# Fitting a minibinder to the helical face of an HPt domain

A protein face built from helices poses a mixed chemical problem: a partner must cover its nonpolar side chains while accommodating the polar groups scattered among them. The target here, an HPt domain-containing protein from Janthinobacterium, presented leucines, methionines and alanines interspersed with threonines, histidines and an arginine.

Target sequence: MPAYRHIDPAVLFQATGHDLEMFRTLSQTYLDTSPAMFAHVEQAVRGGVAQAIVHSCHTLRGTVALLGASALVARLAELEHLVRHHGMAAAGWLDETAALVDAVALEVRRSMLDYTGAQA

Starting minibinder, 83 residues: MEFLRRVLERLKRTPPEAWLEAIAEASEEAGRLYSNAEDYEDPPEARLEADIFYILFGPYLPPLPLDDKAAIRSAIELLDRLV

A model of the two together, with the target as the first chain:
């Protein structure tokens, strides 16, 4: 029975060397910084500026990869590719991606509780 | 964590009015680390450093860097704890 549908917290935990304090700190920092990073993606997509879309998607993709958020990684990489070859996000891409970003954040918050609860 | 230590040392010697420029320059190196890890199946360690950099400093990167020196100082202090 999978505890997480949108992230894999074992990825970050293993990357920290199983350091629970580091895991919690990086998870919280992601929650604190990701709204601004997604806002950059939104502004770039609405502005239709190819280089800004590629840059902002690349930055967010790097951060969510560490969370094991493979569906979100793939979605961001797909937009980067599309923009390099076709120039525009599909209708609905922002709404769908925002929902996925929200789901990832919810699971990151839950993983912090789960991992601290396992230690207790 | 050689890359993150270099970023930390640079930012400690950089006046606050130049932090956004220094962060933007470091992000170019982080992009190369991420690309290299994918291209050569490099160890996750190189990818880890780039990913940590993006978590800490993503809001301050182009195209719309947030010029908030108090927030940037907090990110630098957190980096100092991590390295």

All structures and outcomes described here were computed, by predicting each complex and scoring its interface, and none was measured.

In the starting model, the binder's third helix lay against target L26, T29, T59, T63 and L66. The following loop reached target H40 and Q43, the second helix formed a salt bridge with target R61, and the fourth helix met target M22 and T25. Each mutant was made from the best design so far, and all mutations were in the binder.

## The polar flank and the loop

Y54H left the prediction essentially unchanged. The binder's tyrosine had rested on target T59, whereas the histidine lay against G62, and binder L48, P63 and L64 lost some packing. A smaller aromatic ring was apparently an adequate substitute here, but the starting design was retained.

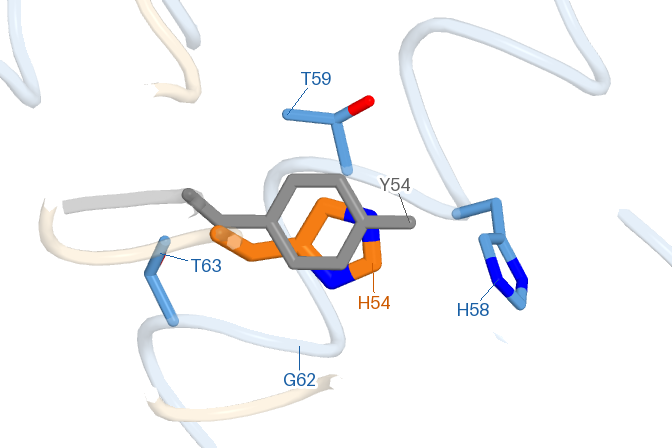
Y54H beside target H58, T59, G62 and T63, with the old side chain in gray, the new one in orange and target residues in blue. Dashes in these pictures mark polar contacts in a single prediction; the text counts only contacts that most of the models share.

E38Q+G58W+P63W came out behind in the prediction. Binder E38 had paired with target R61, G58 had skimmed target M37, H40 and T59, and P63 had leaned on target A52. The mutant could not be placed reliably, so its contacts remained unknown. A lost charge or crowding by either tryptophan could have been responsible.

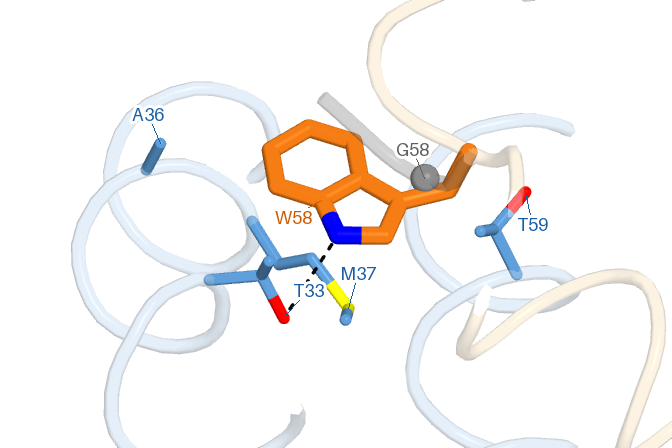
G58W with target T33, A36, M37 and T59.

E38D scored level with the starting design. Aspartate is shorter than glutamate by a methylene group, yet it kept the salt bridge to target R61. The long, flexible arginine could probably meet a carboxylate at either distance.

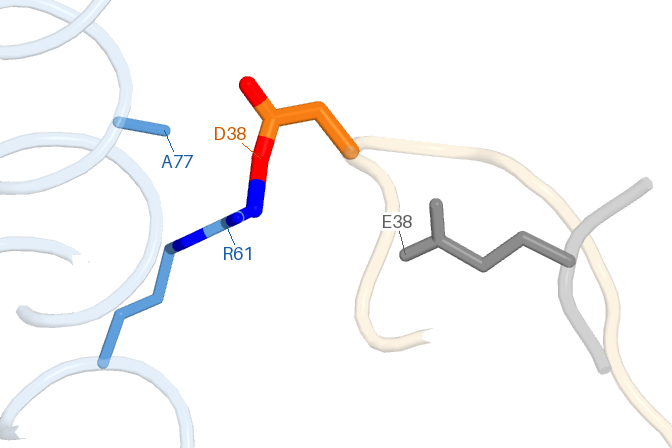
E38D near target R61 and A77, with the old binder superimposed on the new pose.

S35D+I52V+L64Y was a far better predicted binder and became the best design so far. Binder S35 had lacked a stable partner, but the aspartate lay against target H58 and hydrogen-bonded to it. V52 touched target L26, as isoleucine had. In the loop, Y64 preserved the backbone hydrogen bond to target H40 and extended the side-chain packing from Q43 alone to H40, Q43 and A44. Binder Y34, Y54 and P59 also gained packing, while L48 left target L66. The broad tyrosine ring plausibly covered its patch better than leucine, although this mutant could not apportion the credit.

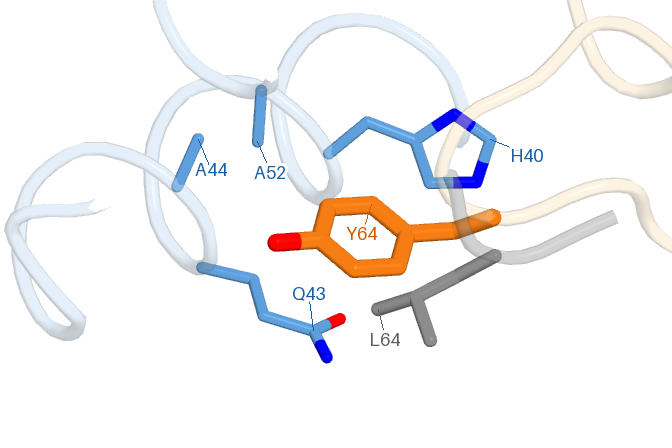
L64Y with target H40, Q43, A44 and A52.

## Around target L26 and H58

L78F was inferior by the score. In the best design so far, binder L78 only grazed target T25 and T29, while phenylalanine pressed against M22, T25 and L26. The added contacts did not explain the loss; the rigid ring may have fitted awkwardly between the fourth helix and the target.

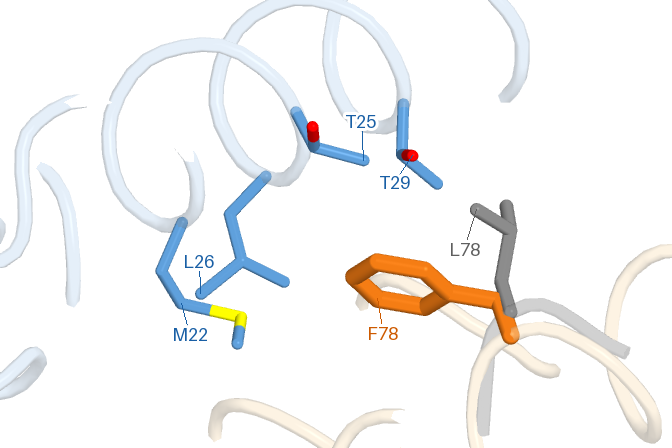
L78F with target M22, T25, L26 and T29.

D35N made no appreciable difference to predicted affinity, and aspartate stayed. The neutral amide gave up the hydrogen bond and close packing with target H58, retaining only a glancing contact. This suggested that neither that bond nor the negative charge was essential to the earlier triple mutant's advantage.

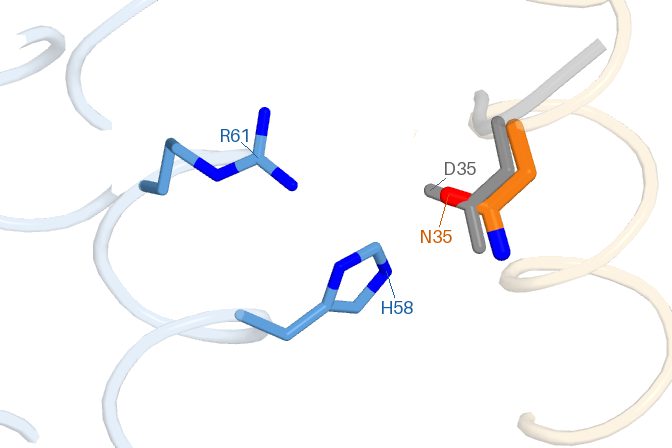
D35N beside target H58 and R61.

V52I, a return to the starting residue, roughly tied with the best design so far, which kept its valine. Both branched side chains rested on target L26. Binder L48 regained target L66, while Y34 and D35 lost packing against target R61 and H58, respectively. Position 52 seemed indifferent to the extra carbon, leaving the mutations at 35 and 64 as the likelier sources of the earlier gain.

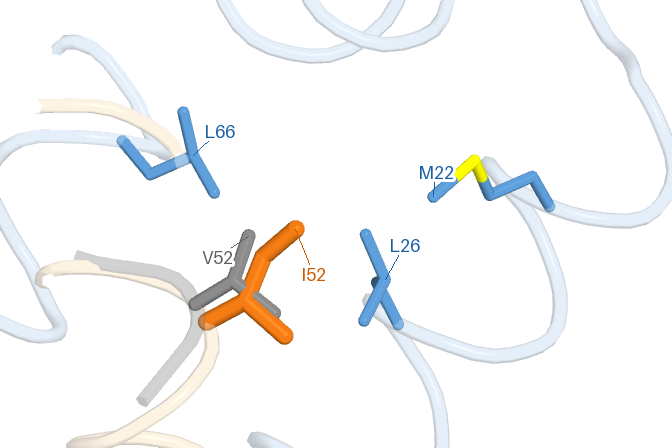
V52I with target M22, L26 and L66.

Y34F was expected to enhance affinity and was carried forward. The binder's tyrosine had hydrogen-bonded to target R61 and lain over R61 and G62. Phenylalanine lost the bond, kept the packing and also reached target A65. Glycine and alanine leave a low, nonpolar stretch on a helix, and the ring may have settled there more easily without a hydroxyl to satisfy.

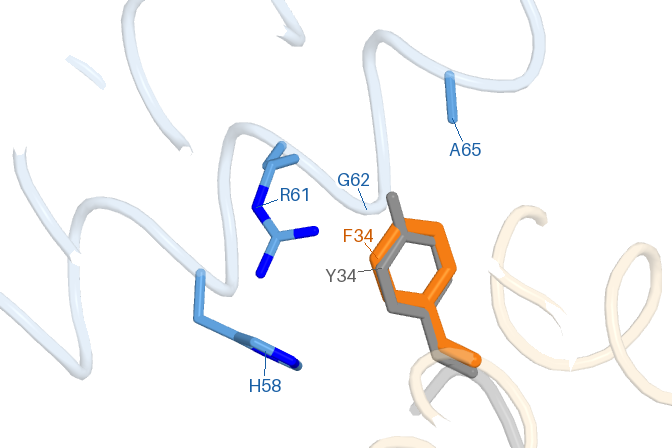
Y34F with target H58, R61, G62 and A65.

## The third helix and its neighbours

D51F came out ahead in the prediction, giving a new best design so far. The binder's aspartate had touched only target L66, whereas phenylalanine fitted among L12, L26, T63, L66 and L67. A carboxylate is costly to strip of water beside leucines, which offer it no hydrogen bonds from their side chains, so exchanging it for a large hydrophobic ring probably paid twice. Nearby contacts shifted too: binder I55 and L82 gained target L26, while L82 left target M22 and L78 left target T25.

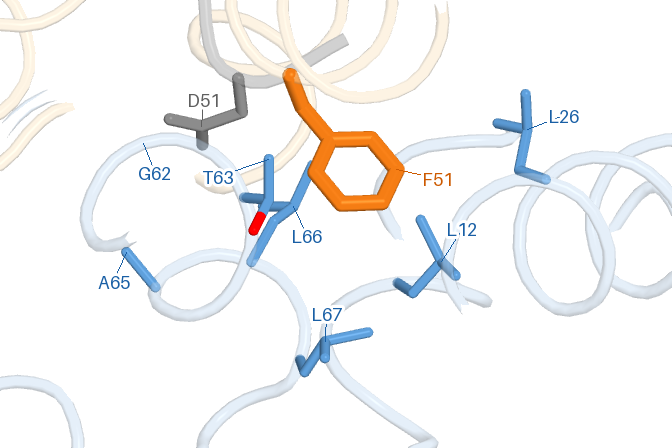
D51F among target L12, L26, T63, L66 and L67.

L48A gave a poorer predicted binder. Leucine had reached from the third helix to target A15, but alanine lost that contact and merely brushed target L66. A methyl group was probably too short to cover this edge of the nonpolar patch.

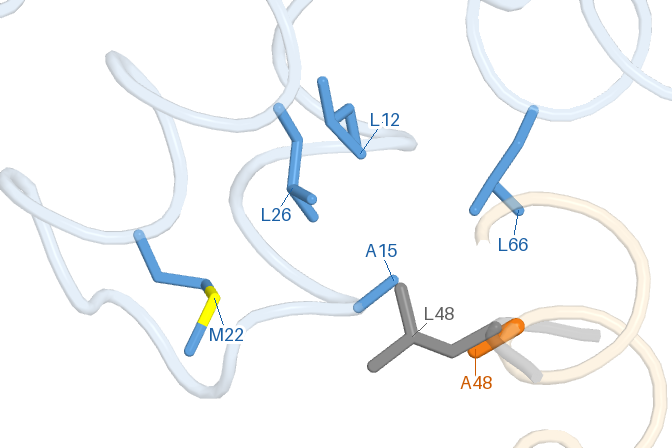
L48A with target L12, A15, M22, L26 and L66.

F51L+Y64H+L78Q fell far behind in the prediction. Binder L51 retained only target L66 from the cluster that phenylalanine had reached. H64 held the backbone hydrogen bond to target H40, but its packing shrank to Q43. Q78 replaced nonpolar contact with target T29 by a hydrogen bond. Reduced coverage at both the leucine cluster and the loop was a plausible cause, although no mutation was tested alone.

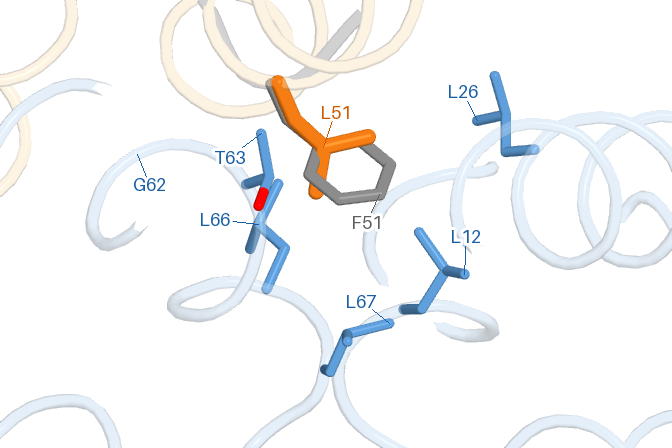
F51L with target L12, L26, G62, T63, L66 and L67.

R47Y+P62H+Y64L was expected to reduce affinity. Binder position 47 lay against target L66 as either arginine or tyrosine, and H62 lost the proline's faint contact with target H55. L64 kept its backbone bond to target H40 but none of the tyrosine's packing on H40, Q43 and A44. New contacts from binder L48 and P63 did not compensate. The result was consistent with a role for the ring at 64, without isolating it.

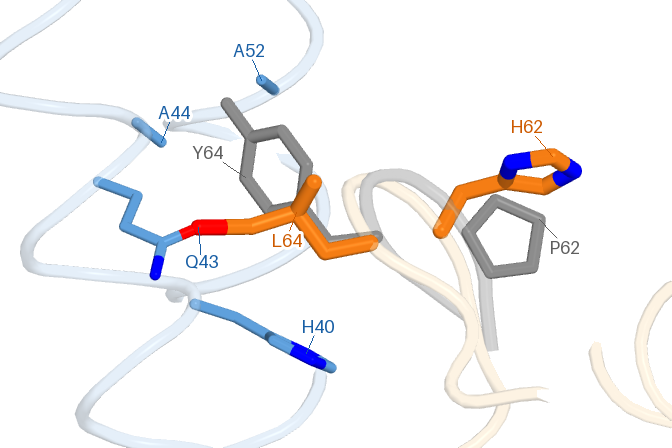
Y64L and P62H with target H40, Q43, A44 and A52.

F34H+L48S+Y54I was markedly inferior by the score. Binder F34 had covered target H58, R61, G62 and A65, whereas the more polar histidine found no lasting contact. S48 only skimmed target A15 and L66, and I54 kept target T59 and T63 but lost G62. The hydrogen bond from binder D35 to target H58 also disappeared. Together, the mutations appeared to uncover the surface around target G62 while loosening the contact at A15.

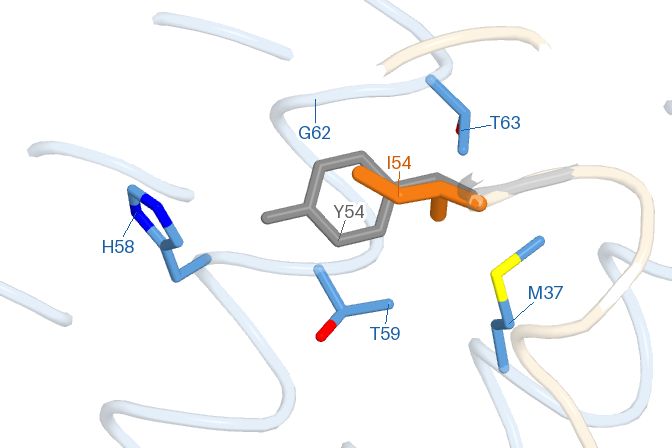
Y54I with target M37, H58, T59, G62 and T63.

## The edges of the interface

L82A came out behind the best design so far in the prediction. Near the binder's C terminus, leucine had lain against target L26, while alanine scarcely reached M22. Binder L78 also lost its contact with target T29, suggesting that the longer side chain at 82 helped seat the fourth helix as a whole.

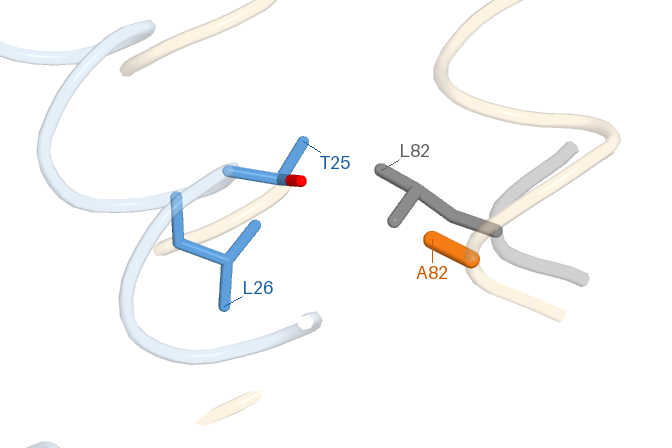
L82A beside target T25 and L26.

E38R+L56F+Y64V was a poorer predicted binder. Binder R38 put a positive charge near target R61, where there had been a salt bridge. V64 kept only the backbone bond to target H40. F56 made fuller contact with target T29 than leucine had, but binder L78 and L82 lost their packing on target T29 and L26. Charge repulsion, lost loop coverage and displacement of the fourth helix were all possible contributors.

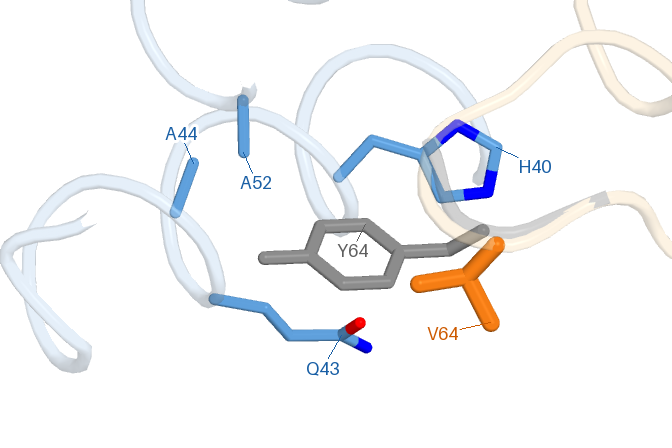
Y64V with target H40, Q43, A44 and A52.

## The threonine-rich centre

Y54V was expected to reduce affinity. Valine still met target T59 and T63 but, like isoleucine before it, missed G62. Binder F34, though unchanged, also lost its packing on target H58, R61 and G62. A ring at 54 may therefore have both covered the glycine and supported the neighbouring phenylalanine, a reading compatible with the neutral result for histidine in the starting design.

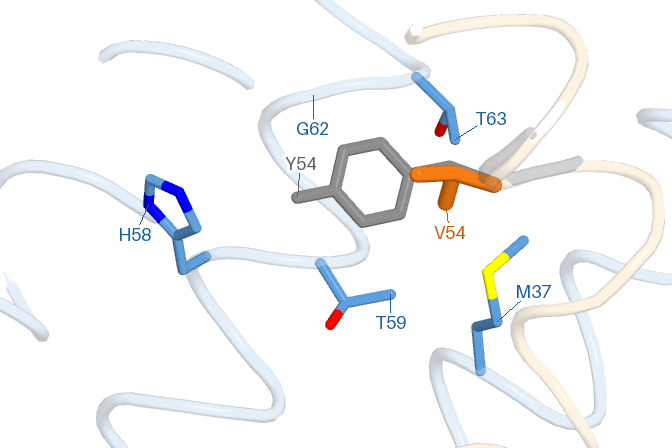
Y54V with target M37, H58, T59, G62 and T63.

G31Q+P59N+L61H produced a much poorer predicted binder. Binder Q31 and H61 turned marginal contacts into packing on target H58 and T59, respectively. P59 had rested on target T33 and A36, whereas asparagine hydrogen-bonded to the backbone of T33 and M37 and lay against A36 and H40. These contacts did not account for the large loss. Removing proline may have loosened the loop, and burying polar groups may have cost more than the new bonds returned.

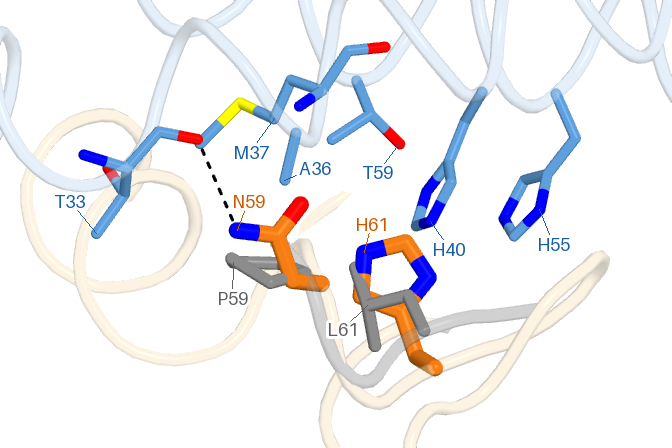
P59N and L61H with target T33, A36, M37, H40, H55 and T59.

I55N ranked as inferior by the score. The binder's isoleucine had nestled among target L26, T29, Y30 and T63. Asparagine kept Y30, T63 and the backbone bond to target T33, and added a hydrogen bond to the backbone of T63, but it lost L26 and T29. Binder L78 and L82 lost packing as well. The new bond apparently could not replace hydrophobic bulk at this central position.

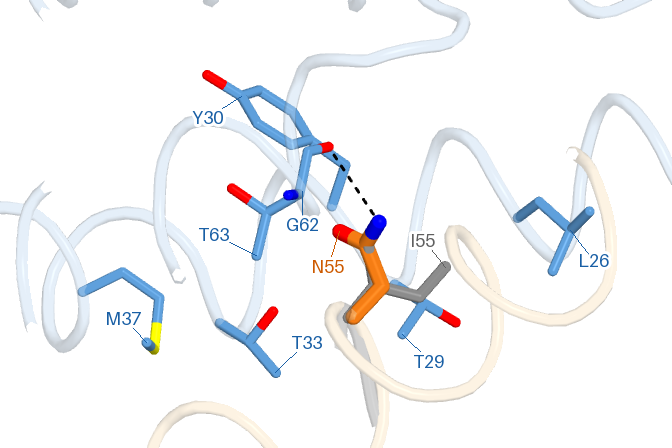
I55N among target L26, T29, Y30, T33 and T63.

## The interface as a whole

The best design overall carried Y34F+S35D+D51F+I52V+L64Y. It was a far better predicted binder than the starting design, and its interface was modelled with confidence.

Final sequence: MEFLRRVLERLKRTPPEAWLEAIAEASEEAGRLFDNAEDYEDPPEARLEAFVFYILFGPYLPPYPLDDKAAIRSAIELLDRLV

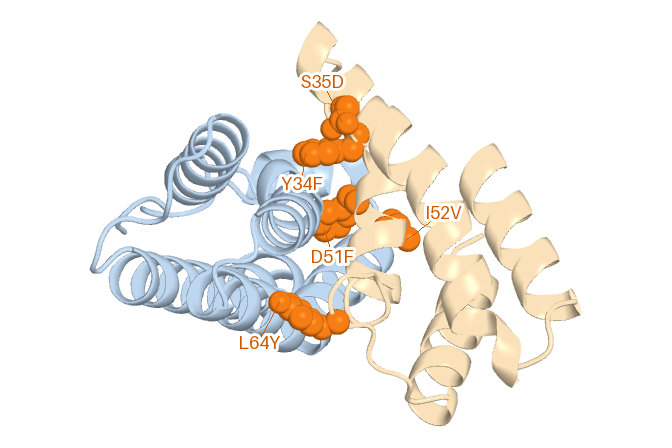
The final complex, with the target in pale blue, the binder in pale orange and side chains that differ from the start as orange spheres.

The predictions favored a hydrophobic centre, with binder F51 in the cluster of target L12, L26, L66 and L67, and I55 beside target L26 and Y30. Around it, they preferred leucine to alanine at binder positions 48 and 82, and leucine to phenylalanine at 78, while 52 accepted valine or isoleucine. Over target G62 they favored rings: phenylalanine at binder position 34 and tyrosine at 54, where histidine was tolerated in the starting design.

At the margins, either acidic residue at binder position 38 paired with target R61, and 35 accepted aspartate or asparagine. Binder Y64, spread over target H40, Q43 and A44, and P59 in the same loop appeared worth keeping, though that evidence came only from combined mutations. The changes to avoid, by these predictions, were shortening the nonpolar anchors, placing polar side chains at 51 or 55 and, less certainly, setting a positive charge against target R61. An added hydrogen bond was no dependable substitute for well-fitted nonpolar packing.